Reading a nanobody interface on a bacterial nucleotidyl transferase domain

The starting design is a 114-residue nanobody that sits against helices, strands and loops of a bacterial polymerase nucleotidyl transferase domain-containing protein. Every complex here is a model, and every binding outcome is predicted from such models rather than measured.

Target: MDNYNQIYLAKIKEIILSIIDTKEYKVFLFGSRATKKFKRYSDVDIGLLGNKPVGNAYYKIINKIEESDIPYKVDIVDFALVDEQFKKIALEEIEIWNDPKYS

Starting nanobody: QVQLQESGGGLVQAGGSLRLSCAASGSISPINSMGWYRQAPGKQREFVAISGGSAKFYAGSVKGRFTISRDNAKNTVYLQMNSLEPEDTAVYYCNVYLDGEQYWGQGTQVTVSA

Backbone model:
């Protein structure tokens, strides 16, 4: 296990959860990082899923990540803005970081 | 309103390559999903590839052969199709999901001869 990657993933998680409304939005890792078949420089894809678009919190998250020392490209995807086919495939294998049902 | 215009279709021999383009009018965020579907004669429209943010997903039948990409500055999505097979023959449709609705182009014909 690469502790270096886990430290930065934890920092990304801390940033997002400090900004997003955790009672309204599921937050999860998806894509290559969620399947654990990623390369060292793979993008970090984070999904935000709620009943409404995330709005200004999206930009706050991106700005805070850009101000940080995180060495990966982090893509924040608002799942209100993607179609059902994208959701169906992306949600097959995720790592949950926040679930409003259990938060 | 968003209008989509596909291009790049045509006739190609099996094993060949084509690159489809789809230009969108209007303002589309990089995190809006854009993708490609196809419809062969006598079949229902089926998923081919979709992109949102940096994530890219493919139908199993095209994985490894097709590559989706986007040029967000041009509001354009591409489908690079390699190792084409006769079973890839179809009308290919671009789509984008915006404001809770799906928008479709008119389609471009791809024909792969044996």
């Amino acid at each position: 296990m690469d502790n270096y990657n886990q430290i930065y993933l934890a920092k990304i998680k801390e940033i997002i959860l400090s900004i997003i409304d955790t009672k309204e939005y599921k937050v999860f890792l998806f894509g290559s990082r969620a399947t654990k078949k990623f390369k060292r420089y793979s993008d970090v894809d984070i999904g935000l899923l709620g009943n409404k678009p995330v709005g200004n919190a999206y930009y706050k998250i991106i700005n805070k990540i850009e101000e940080s020392d995180i060495p990966y490209k982090v893509d924040i995807v608002d799942f209100a803005l993607v179609d059902e086919q994208f959701k169906k495939i992306a949600l097959e294998e995720i790592e949950i970081w926040n679930d409003p049902k259990y938060s | 309103q968003v209008q989509l215009q596909e291009s790049g279709g045509g006739l190609v021999q099996a094993g060949g390559s084509l690159r489809l383009s789809c230009a969108a009018s209007g303002s589309i965020s990089p995190i809006n999903s854009m993708g490609w579907y196809r419809q062969a004669p006598g079949k229902q429209r089926e998923f081919v590839a979709i992109s949102g943010g940096s994530a890219k997903f493919y139908a199993g039948s095209v994985k490894g052969r097709f590559t989706i990409s986007r040029d967000n500055a041009k509001n354009t999505v591409y489908l690079q199709m390699n190792s084409l097979e006769p079973e890839d023959t179809a009308v290919y449709y671009c789509n984008v999901y915006l404001d809770g609705e799906q928008y479709w182009g008119q389609g471009t014909q791809v024909t792969v001869s044996a």

Numbering is sequential along each chain, without an antibody scheme. The binder's Ser33 in CDR1 and Ile50, Ala55 and Phe57 in CDR2 surround target Phe86. Binder Ile31 touches target Tyr58 and Leu81, and Ser54 hydrogen-bonds to target Asp45 and Asp75. In CDR3, Tyr97 lies along target Leu81, Val82 and Asp83, while framework Phe47 meets target Gln85 and Ile89.

Each mutant is made from, and compared with, the best design so far, called the reference. All substitutions are in the binder.

What does p.Ser33Gly do? Predicted binding is much weaker. Ser33 hydrogen-bonds to the backbone of target Leu81 and Asp83 and touches Val82 and Phe86. The mutant cannot be placed reliably, but losing the hydroxyl and loosening the backbone probably undermine this attachment.

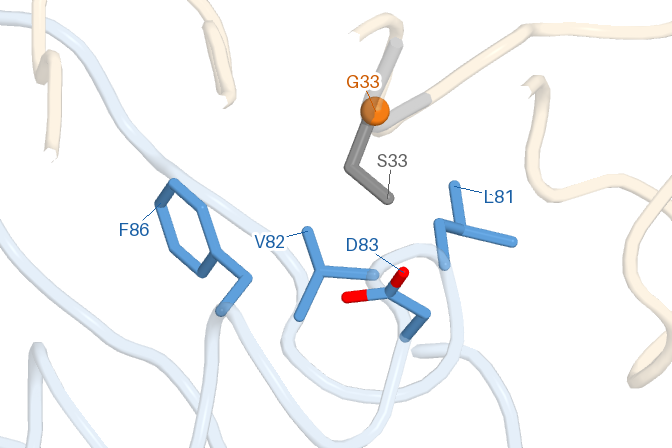
Overlaid on the reference pose, p.Ser33Gly appears with the old side chain gray, the new residue orange, and target Leu81, Val82, Asp83 and Phe86 blue. Each close-up shows one of several predicted models, with close polar atoms joined by dashes; the text follows the consensus of the predictions, so the two can differ.

How does p.Ser54His + p.Ala55Arg fare? It is predicted to be severely damaging. Binder Ser54 bonds to two target aspartates, and Ala55 rests against target Phe30 and Phe86. Larger residues may crowd this spot, but the mutant's pose is uncertain and neither substitution can be blamed alone.

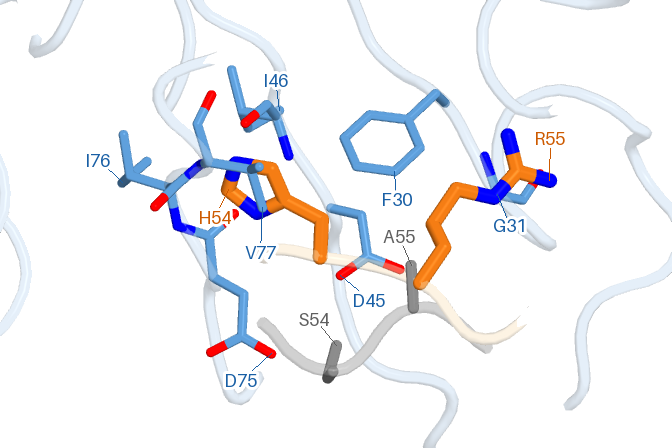
The reference pose carries p.Ser54His + p.Ala55Arg near target Phe30, Asp45 and Asp75.

What follows from p.Tyr97Leu? It is predicted to weaken binding. Leucine is hydrophobic but may not cover target Leu81, Val82 and Asp83 as the broad tyrosine ring does. No dependable pose emerges to confirm this.

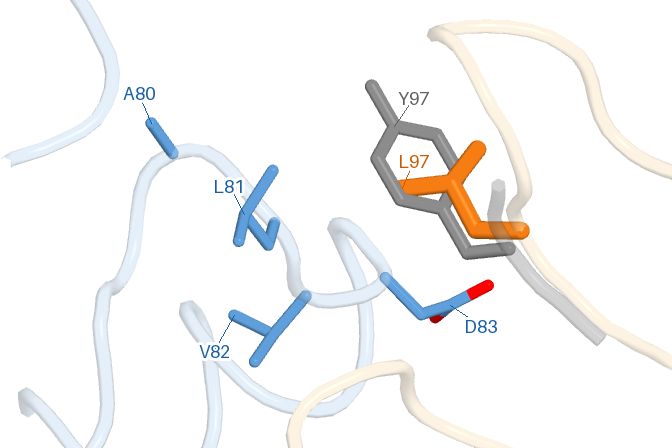
Target Ala80 through Asp83 are drawn beside p.Tyr97Leu.

What about p.Gly52Ala + p.Tyr97Asp? The pair is predicted to be deleterious, and its placement is unclear. Binder Gly52 only grazes target Val77 and Phe86. Replacing Tyr97 removes a ring and may introduce repulsion from target Asp83, though the alanine's share is unknown.

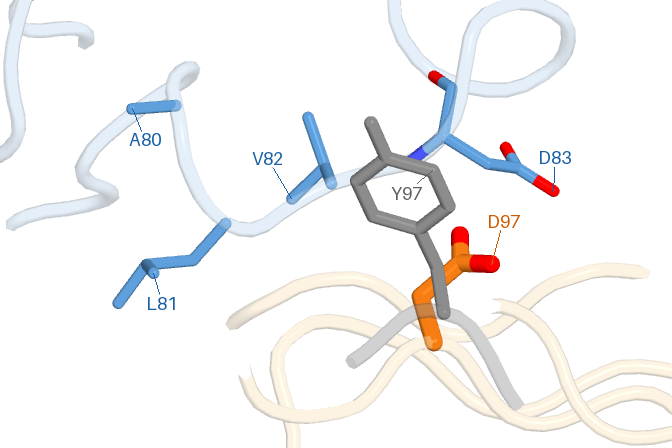
One substitution, p.Tyr97Asp, is overlaid on the reference pose by target Ala80 through Asp83.

How does p.Gly53Asn compare? Predicted binding is weaker. Gly53 makes only glancing contact with target Asp75 and Val77, and the mutant has no trustworthy pose, so contacts explain little. The loop may need glycine's backbone freedom.

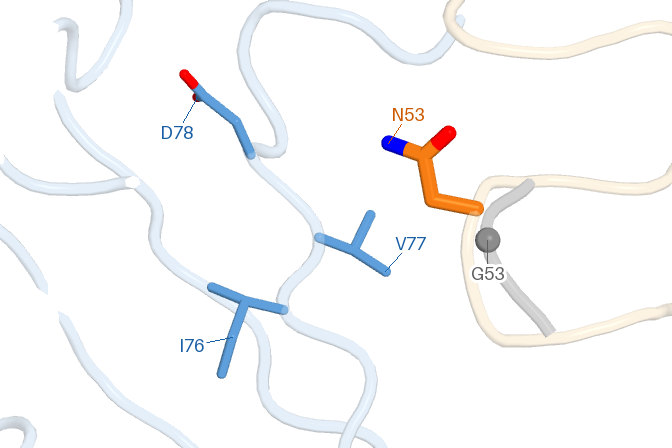
Target Ile76, Val77 and Asp78 accompany p.Gly53Asn, superimposed on the reference pose.

What happens with p.Gly52Lys? It is predicted to weaken binding greatly. Where glycine just reaches target Val77 and Phe86, a long, charged side chain probably finds too little room and too little water. Its own contacts remain unresolved.

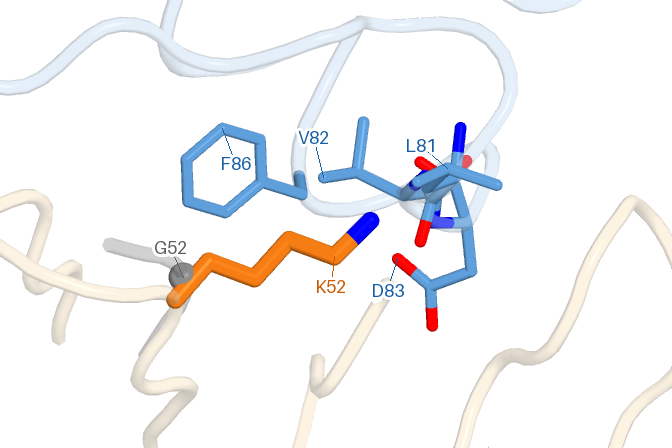
Laid onto the reference pose, p.Gly52Lys appears near target Val82 and Phe86.

What is the effect of p.Pro30Ser? Predicted binding is much stronger, and this mutant becomes the reference. Neither residue touches the target steadily, so removing proline's constraint may act by letting CDR1 resettle. Binder Asn32 gains contact with target Leu81, while binder Tyr37 and Ile50 reach target Asp83. Binder Ile31 leaves target Tyr58, and binder Ser54 and Gln102 lose hydrogen bonds to target Asp75 and Asp83, respectively.

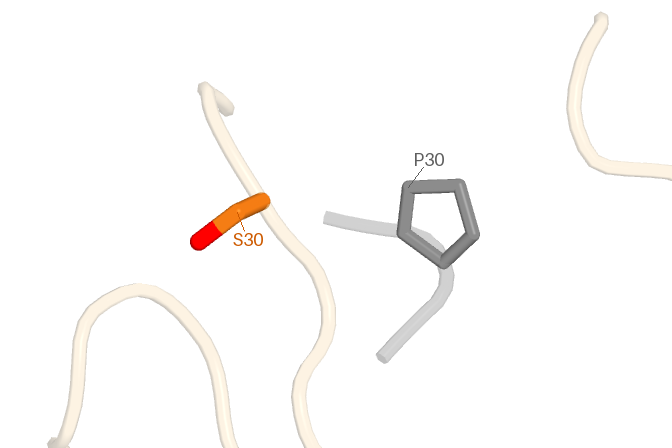
The old binder is overlaid on the new pose at p.Pro30Ser, with no target residue near enough to draw.

How does this reference respond to p.Ala55Ile? The substitution is predicted to be highly deleterious. Alanine fits against target Phe30 and Phe86, whereas the mutant finds no settled pose. In this background, the loop may be unable to accommodate a branched side chain.

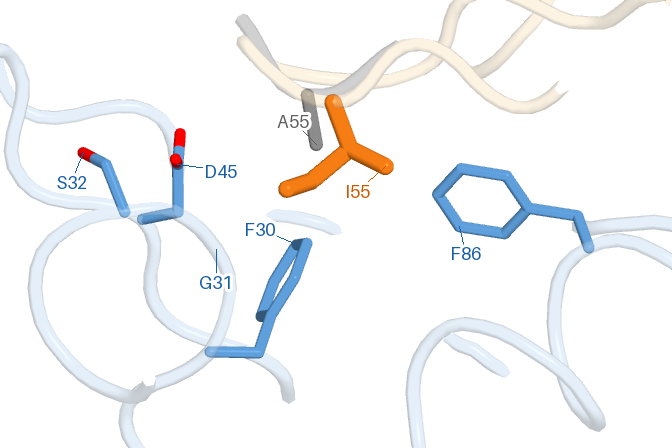
Target Phe30, Asp45 and Phe86 are shown around p.Ala55Ile.

What does p.Tyr97Gly change? Predicted binding is weaker. Tyrosine's contacts with target Val82 and Asp83 give way to a faint touch on Leu81. Binder Gln102 now meets target Asp83, apparently without making up for the ring.

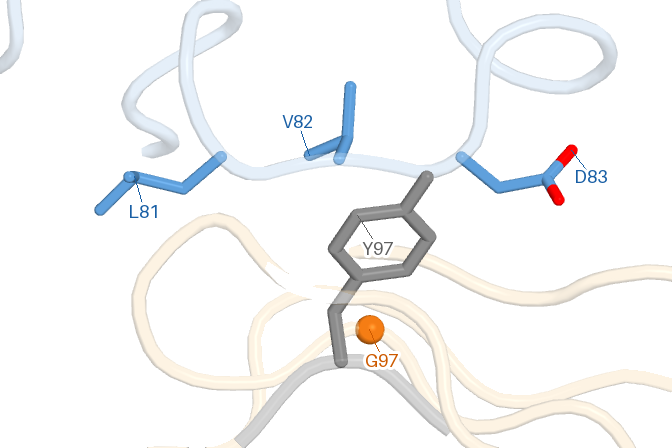
The view shows p.Tyr97Gly with target Leu81, Val82 and Asp83.

Where does p.Gly52Val + p.Ser54Lys lead? It is predicted to be severely damaging, with no reliable placement. Valine may crowd target Val77 and Phe86, while lysine may disrupt serine's hydrogen bonds around target Asp45 and Asp75 despite its complementary charge. Either could be responsible.

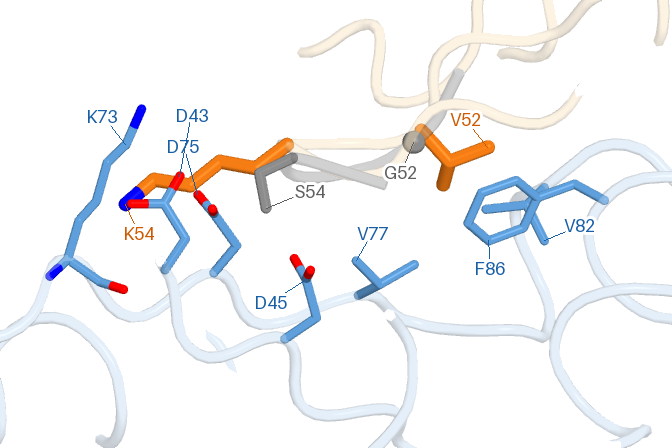
Superimposed on the reference pose, p.Gly52Val + p.Ser54Lys appears with target Asp45, Asp75, Val77 and Phe86.

What comes of p.Asn32Val? Predicted binding is far weaker. Asn32 lies against target Leu81 and Val82, which might seem to invite a hydrophobic residue. The mutant's pose is uncertain, but valine's branching close to the backbone may distort CDR1.

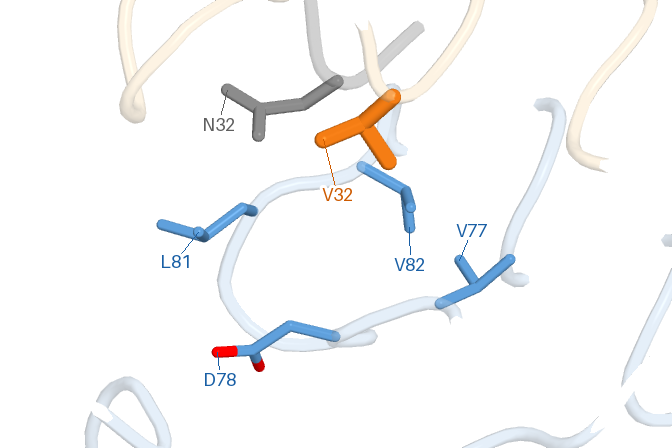
Target Val77, Asp78, Leu81 and Val82 frame p.Asn32Val.

How does p.Ile31Arg + p.Gly52Ala fare? It is predicted to be beneficial, and both substitutions enter the reference. Ile31 has no steady partner by this stage, whereas Arg31 lies against target Tyr58 and Leu81 and forms a salt bridge with Asp78. Ala52 turns a marginal contact with target Phe86 into a firmer one. Binder Ser33, Ser54 and Ala55 gain hydrogen bonds, while Asn32, Tyr37 and Ile50 lose their recently acquired contacts. Both substitutions plausibly help, but their shares cannot be separated.

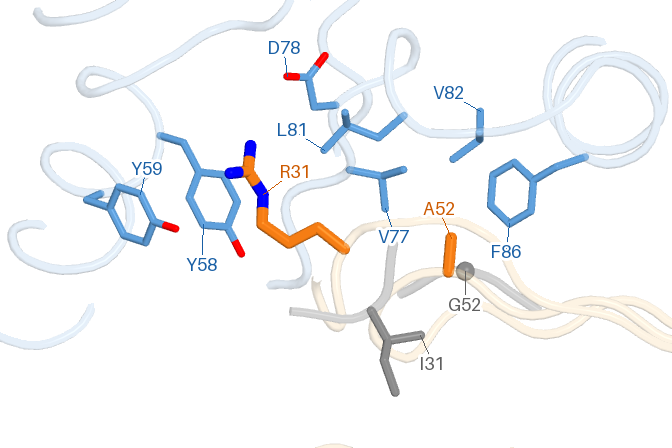
The pair p.Ile31Arg + p.Gly52Ala is drawn with target Tyr58, Asp78, Leu81 and Phe86.

What results from p.Ser33Tyr + p.Ala55Tyr? It is predicted to weaken binding sharply. Binder Ser33 bonds to the target backbone at Leu81 and Asp83, and binder Ala55 touches target Phe30 and Phe86. Either new ring could force these close surfaces apart, though no credible pose shows how.

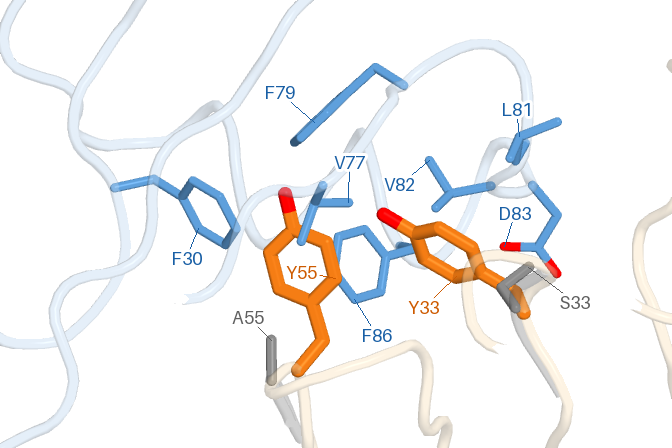
Target Phe30, Leu81, Asp83 and Phe86 surround p.Ser33Tyr + p.Ala55Tyr, overlaid on the reference pose.

What does p.Tyr97Glu do? Predicted binding is much weaker, and the pose is undetermined. Glutamate lacks the ring that covers target Leu81, Val82 and Asp83, and it may repel that aspartate. Loss of the ring is common to every replacement tried here.

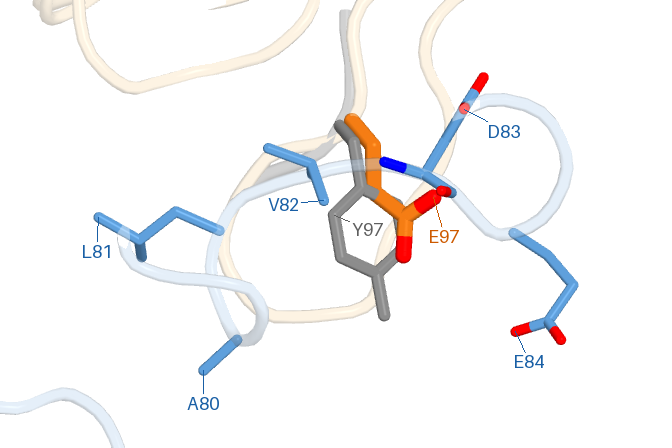
Target Ala80 through Glu84 appear alongside p.Tyr97Glu.

How does the present reference respond to p.Ala55Ile? The substitution is predicted to be advantageous and is carried forward. Isoleucine keeps alanine's contacts with target Phe30 and Phe86 and also rests against Asp45 and Asp75. Binder positions 54 and 55 give up backbone hydrogen bonds to target Asp75, Ser54 loses its bond to target Asp43, and Phe57 leaves target Phe30. The same substitution is highly deleterious in the earlier prediction, so Arg31, Ala52 or both probably seat the binder in a way that admits it.

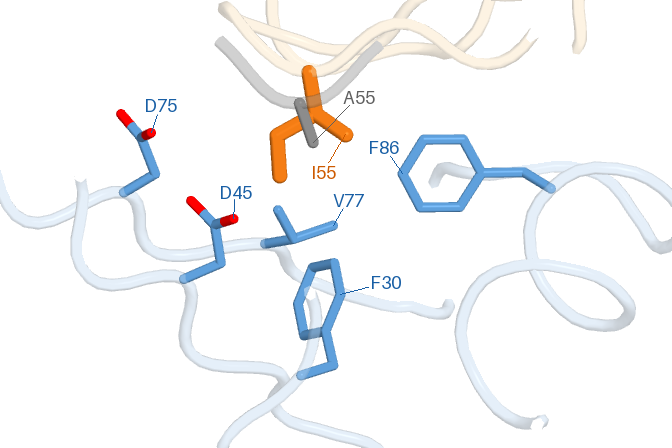
The close-up places p.Ala55Ile among target Phe30, Asp45, Asp75, Val77 and Phe86.

What happens with p.Ile55Ala + p.Phe57Gln? Predicted binding is far weaker. Ala55 touches only target Val77 and Phe86, while Gln57 keeps target Phe86 and Ala90 but trades Ile89 for Phe30. The binder shifts: Arg31 loses target Tyr58 and Asp78, and Ser33 loses its backbone pairing with target Leu81 while gaining bonds to Asp83. The drop exceeds the gain from Ile55, suggesting that the Phe57 ring matters too.

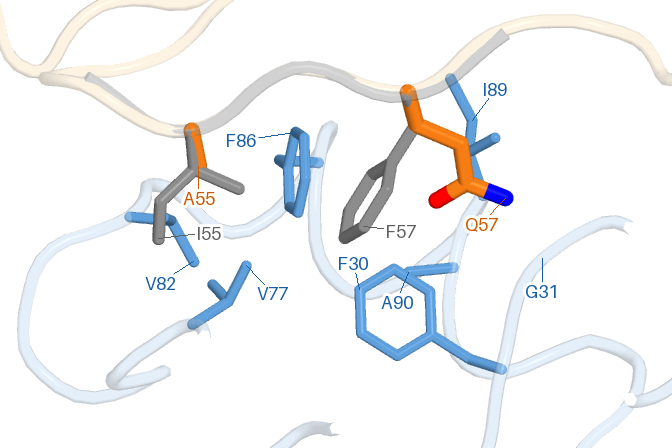
With the old binder overlaid on the new pose, p.Ile55Ala + p.Phe57Gln appears by target Phe30, Phe86, Ile89 and Ala90.

How does p.Ser29Thr + p.Ser54Arg compare? It is predicted to be neutral, so the reference stays. Position 29 has no lasting target contact either way. Arg54 exchanges serine's hydrogen bonds to target Lys73 and Asp75 for a salt bridge with Asp75, apparently an even trade.

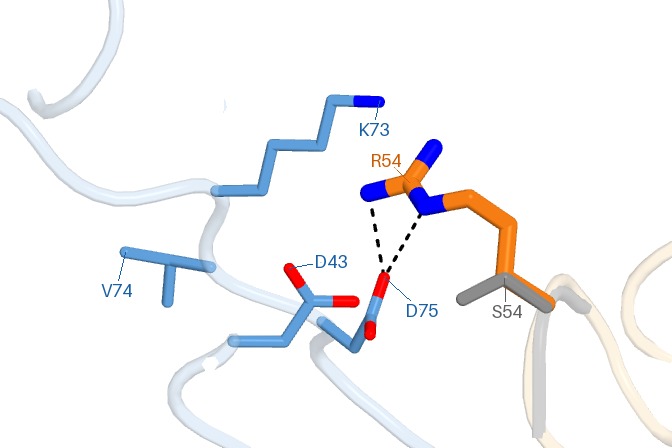
Target Asp43, Lys73, Val74 and Asp75 are drawn around p.Ser54Arg.

What is the effect of p.Glu101Thr? It is predicted to be tolerated, with binding about unchanged, and is not carried forward. Neither side chain at this CDR3 position engages the target consistently, which probably explains the indifference.

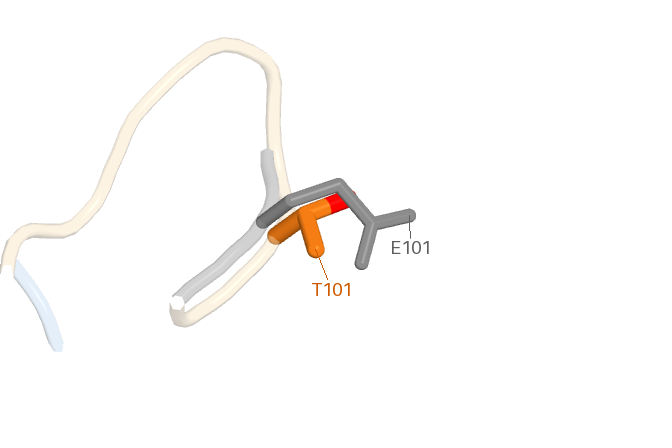
The view of p.Glu101Thr has no target residue within drawing range.

What follows from p.Arg31Asn? It is predicted to weaken binding greatly. Arg31 touches target Tyr58 and Leu81, hydrogen-bonds to Tyr59 and pairs with Asp78. The mutant cannot be positioned with certainty, but short, neutral asparagine probably lacks both the reach and the charge for that role.

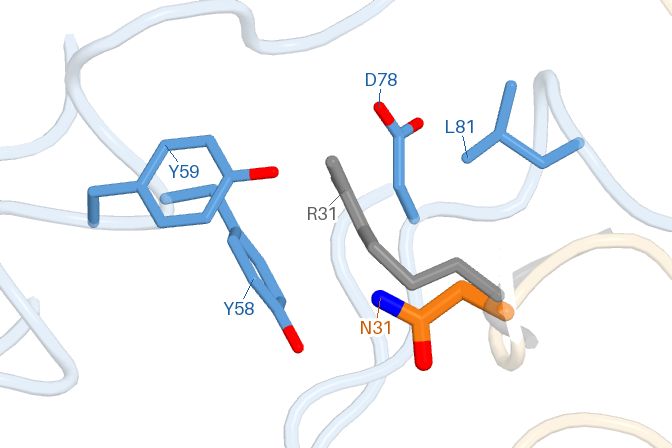
Laid onto the reference pose, p.Arg31Asn appears with target Tyr58, Tyr59, Asp78 and Leu81.

The best design overall is p.Pro30Ser + p.Ile31Arg + p.Gly52Ala + p.Ala55Ile. Its predicted binding is much stronger than that of the starting design, and its interface is modeled with confidence.

Final nanobody: QVQLQESGGGLVQAGGSLRLSCAASGSISSRNSMGWYRQAPGKQREFVAISAGSIKFYAGSVKGRFTISRDNAKNTVYLQMNSLEPEDTAVYYCNVYLDGEQYWGQGTQVTVSA

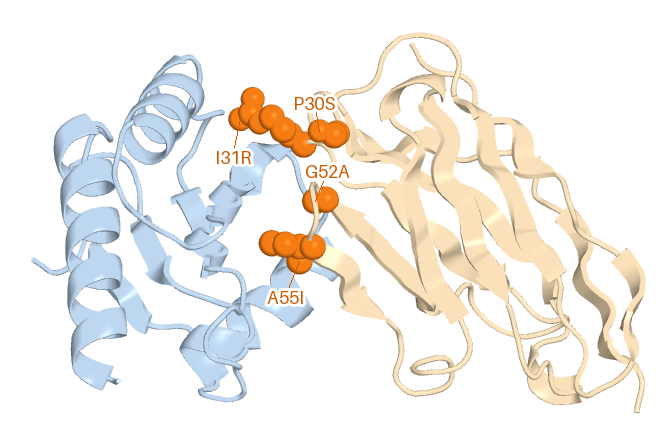
The whole final complex shows the target in pale blue, the binder in pale orange and the substituted side chains as orange spheres.

For this target, the predictions favor a hydrophobic cluster of binder Ile50, Ala52, Ile55 and Phe57 around target Phe86, with framework Phe47 against target Gln85 and Ile89. Size and context both count: position 52 appears to need a small residue, and Ile55 is favored only once Arg31 and Ala52 are present.

Around that cluster, they favor a long, positive side chain at binder position 31 for target Asp78, a small hydrogen-bonding serine at 33 for the target backbone, and tyrosine at 97 along target Leu81 through Asp83. Binder Tyr37 adds a hydrogen bond to target Asp83. In the binder's loops, serine is preferred to proline at 30, and Asn32 and Gly53 are worth keeping. Position 54 supplies a polar partner for target Asp75, with serine or arginine serving in the final background.

The predictions argue against removing the ring at binder position 97, especially for an acid, and against asparagine at 31, glycine at 33 or lysine at 52. Tyrosine at 33 or 55, valine at 52, histidine or lysine at 54, arginine at 55 and glutamine at 57 also call for caution, although the evidence against them comes only from paired substitutions.